# Pairing with a strand of ribosomal protein L11 methyltransferase

An exposed β-strand poses a double chemical problem: its polar backbone needs hydrogen-bond partners, while the hydrophobic side chains beside it need cover from water. Here a minibinder meets such a site on the 50S ribosomal protein L11 methyltransferase from Muribaculaceae.

Target sequence: VSQLAGVSAADVFVANINRNIITADLPAYADTLSPGASVILSGFYEEDIPVIMKAAETLGLEYADHTVLDRWASLHLKNQI

Starting binder: SLLRNRPLRIRFVTDAEGVVVAMIFDRAREILSMSFDQFADRVIRSYARQTGRSYAEAERLLSEQLRRLDRDMLESVLRNQ

Co-folded model of the target and the binder:
């Protein structure tokens, strides 16, 4: 069965990929999310967060939290649609 | 049984070589009942089964995602759902 059937594939989406890949692919990821699903992204720097958030907000993904450890940032988004 | 898929279901996004770049968890709260070693084992076995790869090969293709996973953020996200 295709994941297009709306199976809750999207309770949590986790990706450790860089900023450029995130911004290019986030629209496709967002299409797979159920309402209220969480997205955890890592693999980028804290200064990349504003660019990622600009893309995320247009897709209905809201900022929930982020952490920074050593050089790496992790970002938690919630699907509000 | 009527539930051929057990509650936790894991799907993978990969590059052309099969290296895992993202993981999608359905019914993810069951992850909270696992140690990290149990979680990693479940992820590796799932990928191996889905792709016909050996455990060792699946582990190699997942190693970056598992090494770089923000465990604290994942656990916090799951507890706050």
């Amino acid at each position: 069965v295709s994941q297009l059937a709306g199976v809750s594939a999207a309770d949590v989406f986790v990706a450790n990929i860089n900023r450029n890949i995130i911004t290019a692919d986030l629209p496709a990821y967002a299409d797979t999310l159920s309402p209220g699903a969480s997205v955890i992204l890592s693999g980028f720097y804290e200064e990349d967060i504003p660019v990622i958030m600009k893309a995320a907000e247009t897709l209905g993904l809201e900022y929930a939290d982020h952490t920074v450890l050593d050089r790496w940032a992790s970002l938690h988004l919630k699907n509000q649609i | 049984s009527l539930l051929r898929n057990r509650p936790l279901r894991i799907r993978f996004v990969t590059d052309a070589e099969g290296v895992v770049v993202a993981m999608i968890f359905d019914r993810a709260r069951e992850i909270l009942s696992m140690s990290f070693d149990q979680f990693a084992d479940r992820v590796i076995r799932s990928y191996a089964r889905q792709t016909g790869r050996s455990y060792a090969e699946a582990e190699r293709l997942l190693s970056e995602q598992l090494r770089r996973l923000d465990r604290d953020m994942l656990e916090s996200v799951l507890r706050n759902q």

All structures and outcomes here are computed predictions, not laboratory measurements.

At the start, binder M23 and F25, in the second strand, form backbone hydrogen bonds with target V14 and V12, while binder A22 and I24 rest against target F13. Binder M73, L74 and V77, in the fourth helix, gather around target I40. Every replacement is in the binder, and each variant is made from and compared with the running best.

## The pairing strand and its surroundings

What does A22S do?

Result: It is expected to reduce affinity and is dropped. Serine touches target F13 and A15 just as alanine does, so its hydroxyl may simply suit these nonpolar neighbours poorly.

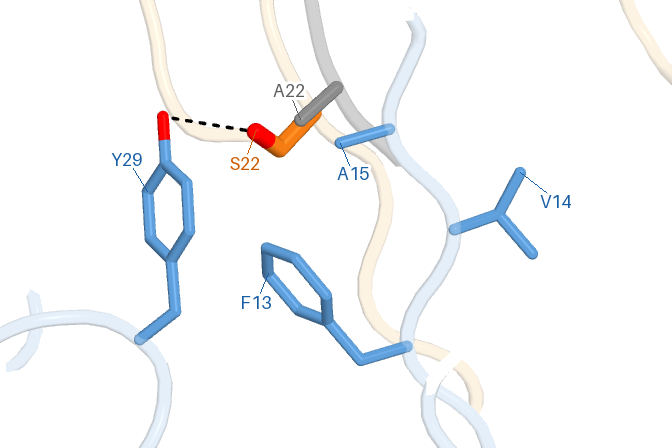
A22S near target F13, V14 and A15, with the old side chain gray, the new one orange and target residues blue. Here and below, any dashes link polar atoms that lie close in one sampled model; the discussion ignores those that don't recur across predictions.

How does the charge reversal R27D fare?

Result: Predicted binding is reduced, so arginine stays. In the loop after the strand, it grazes target D11; aspartate finds no lasting partner, and the binder sits differently. Repulsion from target D11 is a possible cause.

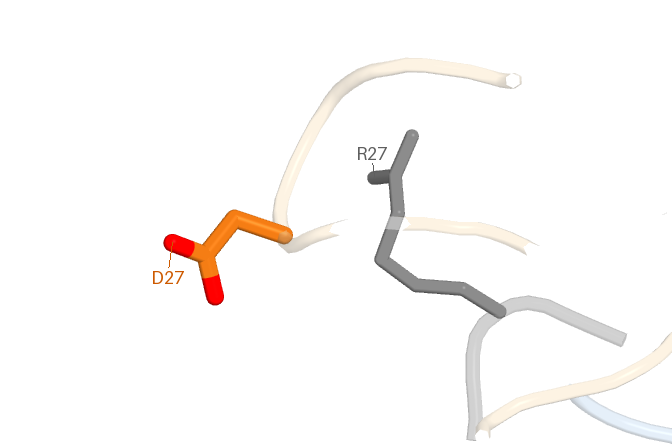
R27D, with the old binder superimposed on the new pose.

What follows from R9H/V21M/A22S/E64Y?

Result: The set is expected to hurt greatly and is discarded. Originally, binder R9 and E64 have no stable contacts, and V21 only brushes target A15, N16 and I17. The variant cannot be placed reliably. A22S is unfavorable alone, but its share here is unknown.

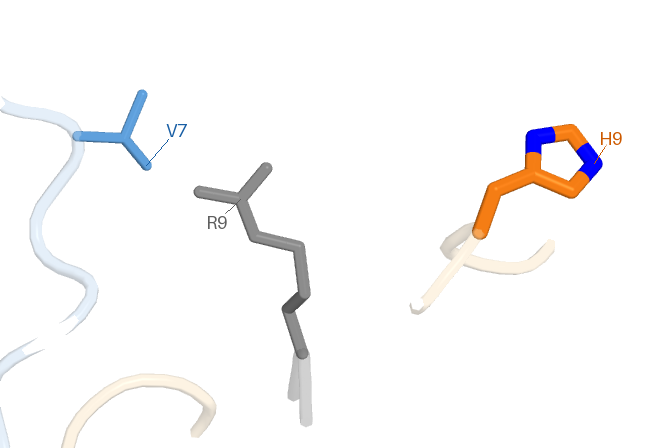
R9H near target V7, with the variant overlaid on the earlier pose.

And R11L/L78E?

Result: Predicted binding is sharply reduced, and neither is kept. Binder R11, in the first strand, initially skims target Q3 and V7, and binder L78, in the fourth helix, skims target V12. Such light contacts do not explain why the variant lacks a dependable pose.

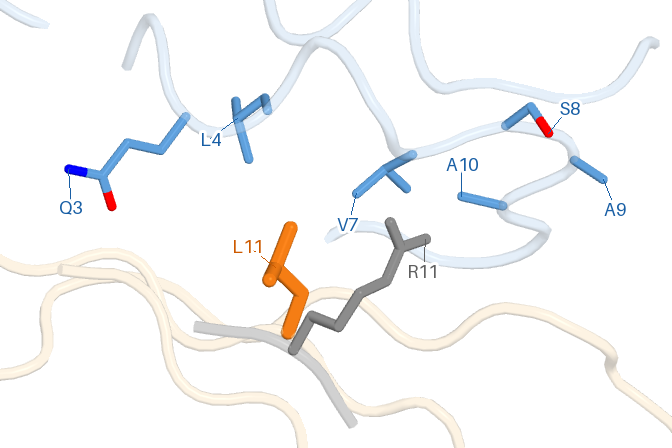
R11L near target Q3, L4 and V7.

## The helices facing the target's sheet

What happens with A22G/E64D/M73Q/L74K?

Result: This variant is expected to reduce affinity greatly and is rejected. Binder M73 originally spans target I40, H66, T67, S74 and H76, and binder L74 also covers I40. The new placement is uncertain. Polar side chains may cover that isoleucine poorly, though glycine could also loosen the pairing strand.

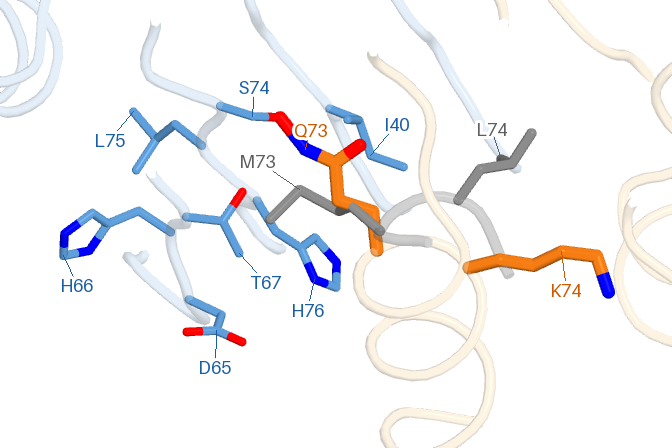
M73Q and L74K near target I40, T67, S74 and H76.

What about V21T/E64D/D70E/L74R?

Result: Predicted binding falls steeply, leaving the start as the running best. Binder D70, in a loop, originally hydrogen-bonds to target T67 and S74; the variant has no trustworthy pose. Longer glutamate might misalign those bonds, and arginine would bring charge beside target I40, but neither effect is isolated.

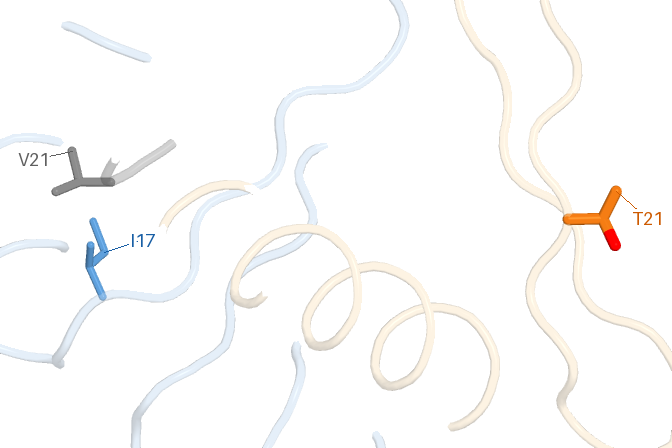
V21T near target I17, with the variant overlaid on the earlier pose.

Does Q65D/R68L, in the third helix, matter?

Result: Predicted binding is essentially unchanged, and the pair is not adopted. Binder Q65 hydrogen-bonds to the backbone of target N16, which aspartate hardly reaches. Leucine keeps arginine's contact with target N16 but loses W72. The lost contacts seem dispensable in this pairing.

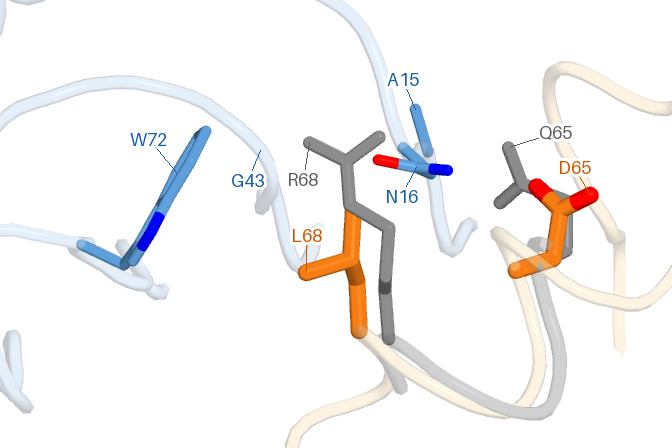
Q65D and R68L near target N16 and W72.

What does M73I do alone?

Result: It is expected to hurt, so methionine remains. Isoleucine retains target I40 and T67 but loses H66, S74 and H76, and binder D70 loses its hydrogen bond to target S74. A shorter, branched side chain probably cannot spread as far across the sheet.

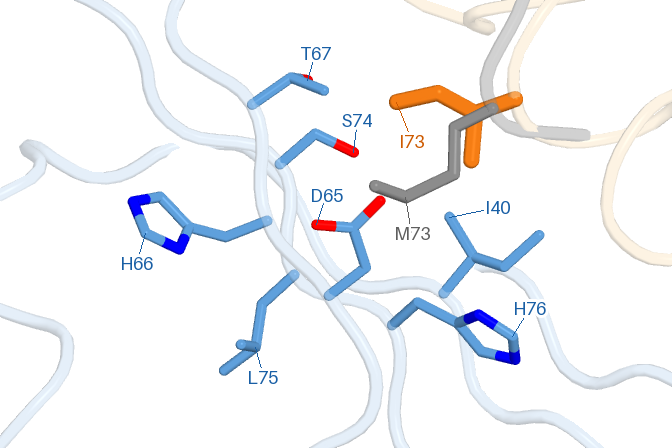
M73I among target I40, H66, T67, S74 and H76.

## The strand's end, the loop and the fourth helix

How does D26E/L69I fare?

Result: Predicted binding is improved, and this becomes the running best. Binder D26 only grazes target S8 through D11, whereas glutamate lies against D11 despite their like charges. In the loop, isoleucine turns leucine's glancing contact with target V14 into packing. That hydrophobic fit may supply the gain, but neither replacement is tested alone.

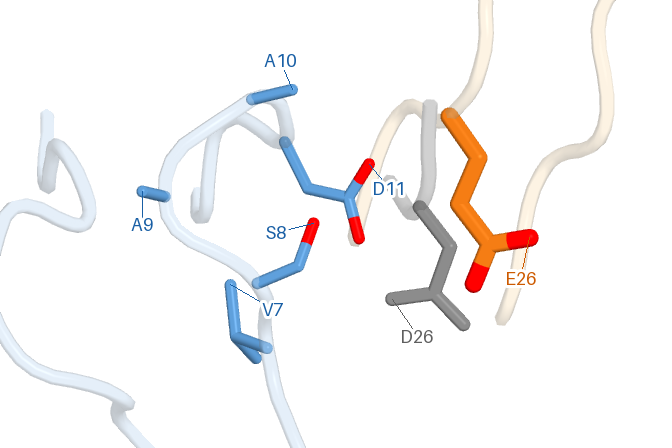
D26E near target S8, A9, A10 and D11.

What comes of E26L/V77T?

Result: The pair is expected to reduce affinity and is set aside. Leucine contacts target A10 instead of D11; threonine keeps target I40 and H76 but loses V12. Binder R11 and Q81 also lose hydrogen bonds to the target backbone. These losses may outweigh any relief of charge repulsion.

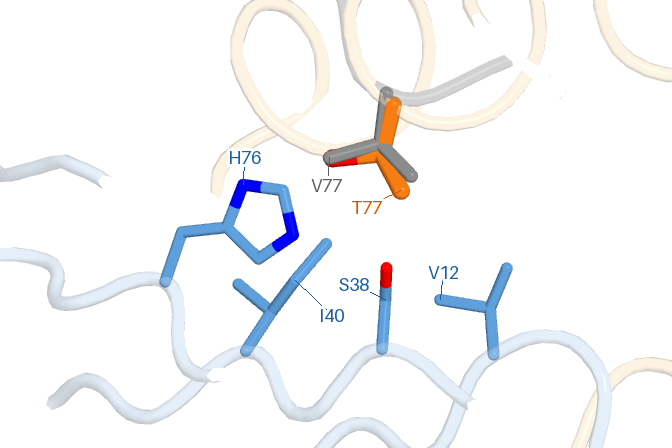
V77T near target V12, I40 and H76.

What do the aromatic replacements D70Y/M73W do?

Result: They are expected to hurt badly and are not kept. Tyrosine gives up aspartate's hydrogen bonds to target T67 and S74, while tryptophan keeps methionine's partners except target H66. The binder shifts, gaining backbone bonds elsewhere but parting its F25 from target V14. Lost loop bonds and added bulk are both plausible causes.

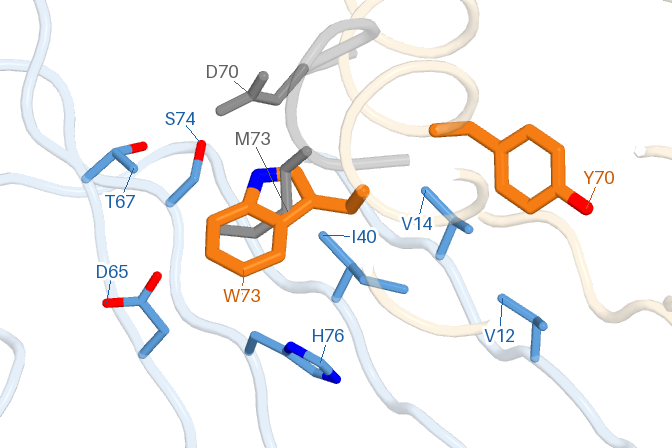
D70Y and M73W near target I40, T67, S74 and H76.

And A22K/F25Y/D70R/M73Y?

Result: Predicted binding is greatly reduced, so the running best stands. Larger side chains replace those meeting target F13, V14, T67 and I40. Crowding is plausible, but without a credible pose the cause stays open.

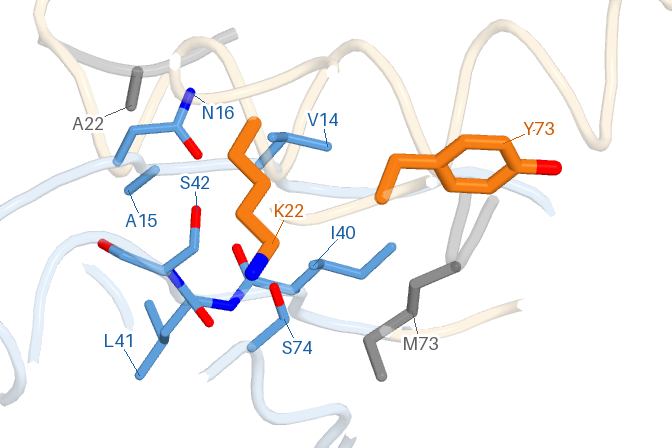
A22K and M73Y near target V14, A15, I40 and S74, with the variant overlaid on the earlier pose.

## Around target V12 and V14

What does F25L do by itself?

Result: Predicted binding stays about level, and the variant is not adopted. Leucine rests on target V12 instead of V14, and its backbone bonds to target D11 as well as V12. Binder T14 and V21 gain backbone bonds, while binder R11 loses its bond to target G6 and binder E26 leaves target D11. Gains and losses may cancel.

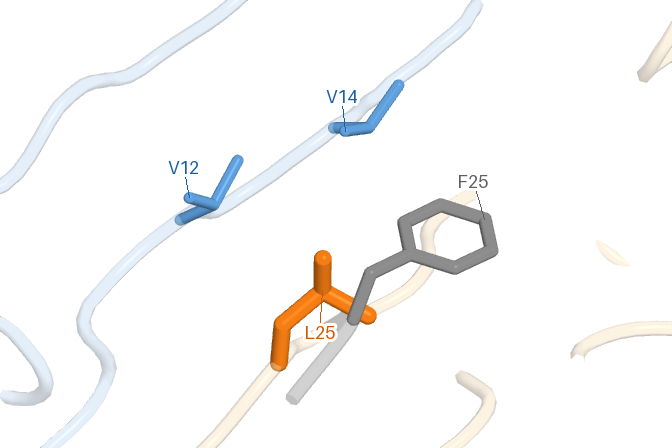
F25L beside target V12 and V14.

What about F25L/Q65F/S76R/V77A?

Result: The combination is expected to enhance affinity and becomes the running best. Leucine again meets target V12. Phenylalanine trades glutamine's hydrogen bonds to target N16 for packing across V14, A15 and N16. Arginine forms a salt bridge with target D65 where serine had no steady partner. Alanine keeps target H76 but loses V12 and I40, and binder I69 loses its packing against target V14. Since F25L alone is neutral, the gain presumably needs something among the other replacements.

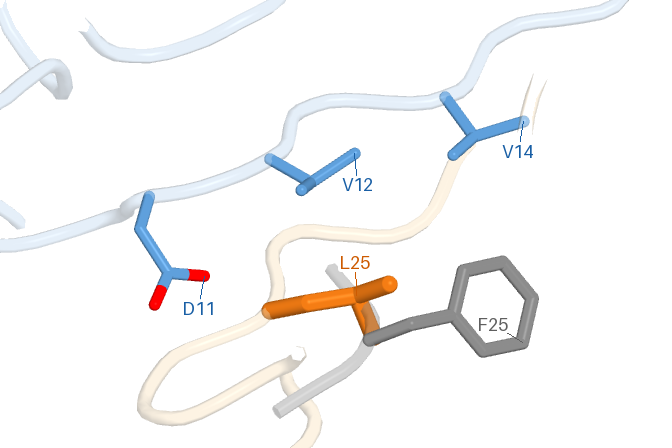
F25L beside target D11, V12 and V14.

How does M23L fare?

Result: It is expected to help and is carried forward. The backbone bond to target V14 persists, and leucine adds side-chain packing against that valine. Its branched shape probably fits here more snugly than methionine.

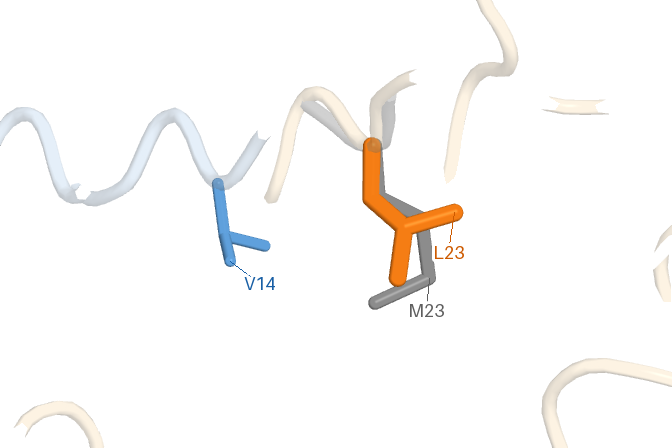
M23L beside target V14.

What happens with L25T/A28V/F65L/L74D?

Result: Predicted binding is much reduced, and the variant is discarded. Beforehand, binder L25 and A28 cover target V12, binder F65 covers target V14 and A15, and binder L74 covers target I40. No reliable pose remains. Charge at position 74 is again a suspect, though never tested separately.

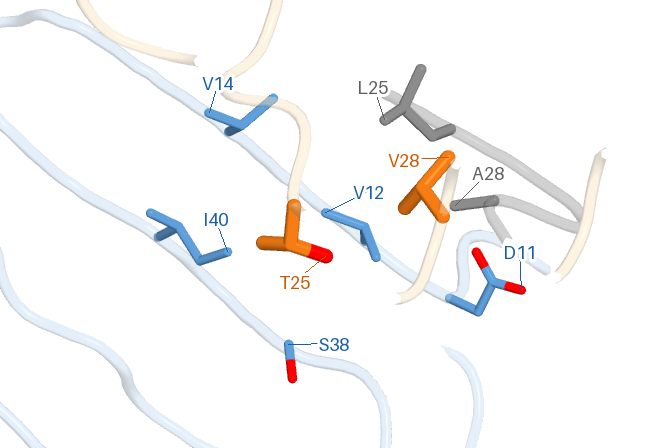
L25T and A28V near target D11, V12 and V14, with the variant overlaid on the earlier pose.

## The whole interface

The overall best carries M23L/F25L/D26E/Q65F/L69I/S76R/V77A, and its predicted binding is greatly improved over the start.

Final binder: SLLRNRPLRIRFVTDAEGVVVALILERAREILSMSFDQFADRVIRSYARQTGRSYAEAERLLSEFLRRIDRDMLERALRNQ

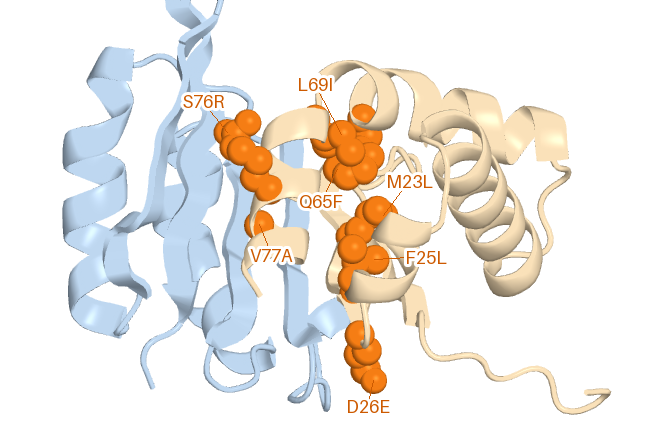
The final complex, with the target pale blue, the binder pale orange and side chains differing from the start as orange spheres.

The predictions favor a binder strand, positions 21 to 25, that pairs with the target backbone between D11 and N16, with alanine at 22, leucine at 23 and hydrophobic side chains at 24 and 25. Across the sheet, they favor flexible methionine at binder 73, accompanied by hydrogen-bonding aspartate at 70 and nonpolar leucine at 74. Hydrophobic residues at binder 65 and 69 near target V14, and arginine at 76 opposite target D65, are favored too, though only as parts of combinations.

They disfavor serine at binder 22, aspartate at 27 and isoleucine at 73. Combined replacements also suggest avoiding charge at 74 and bulkier side chains at 70 and 73.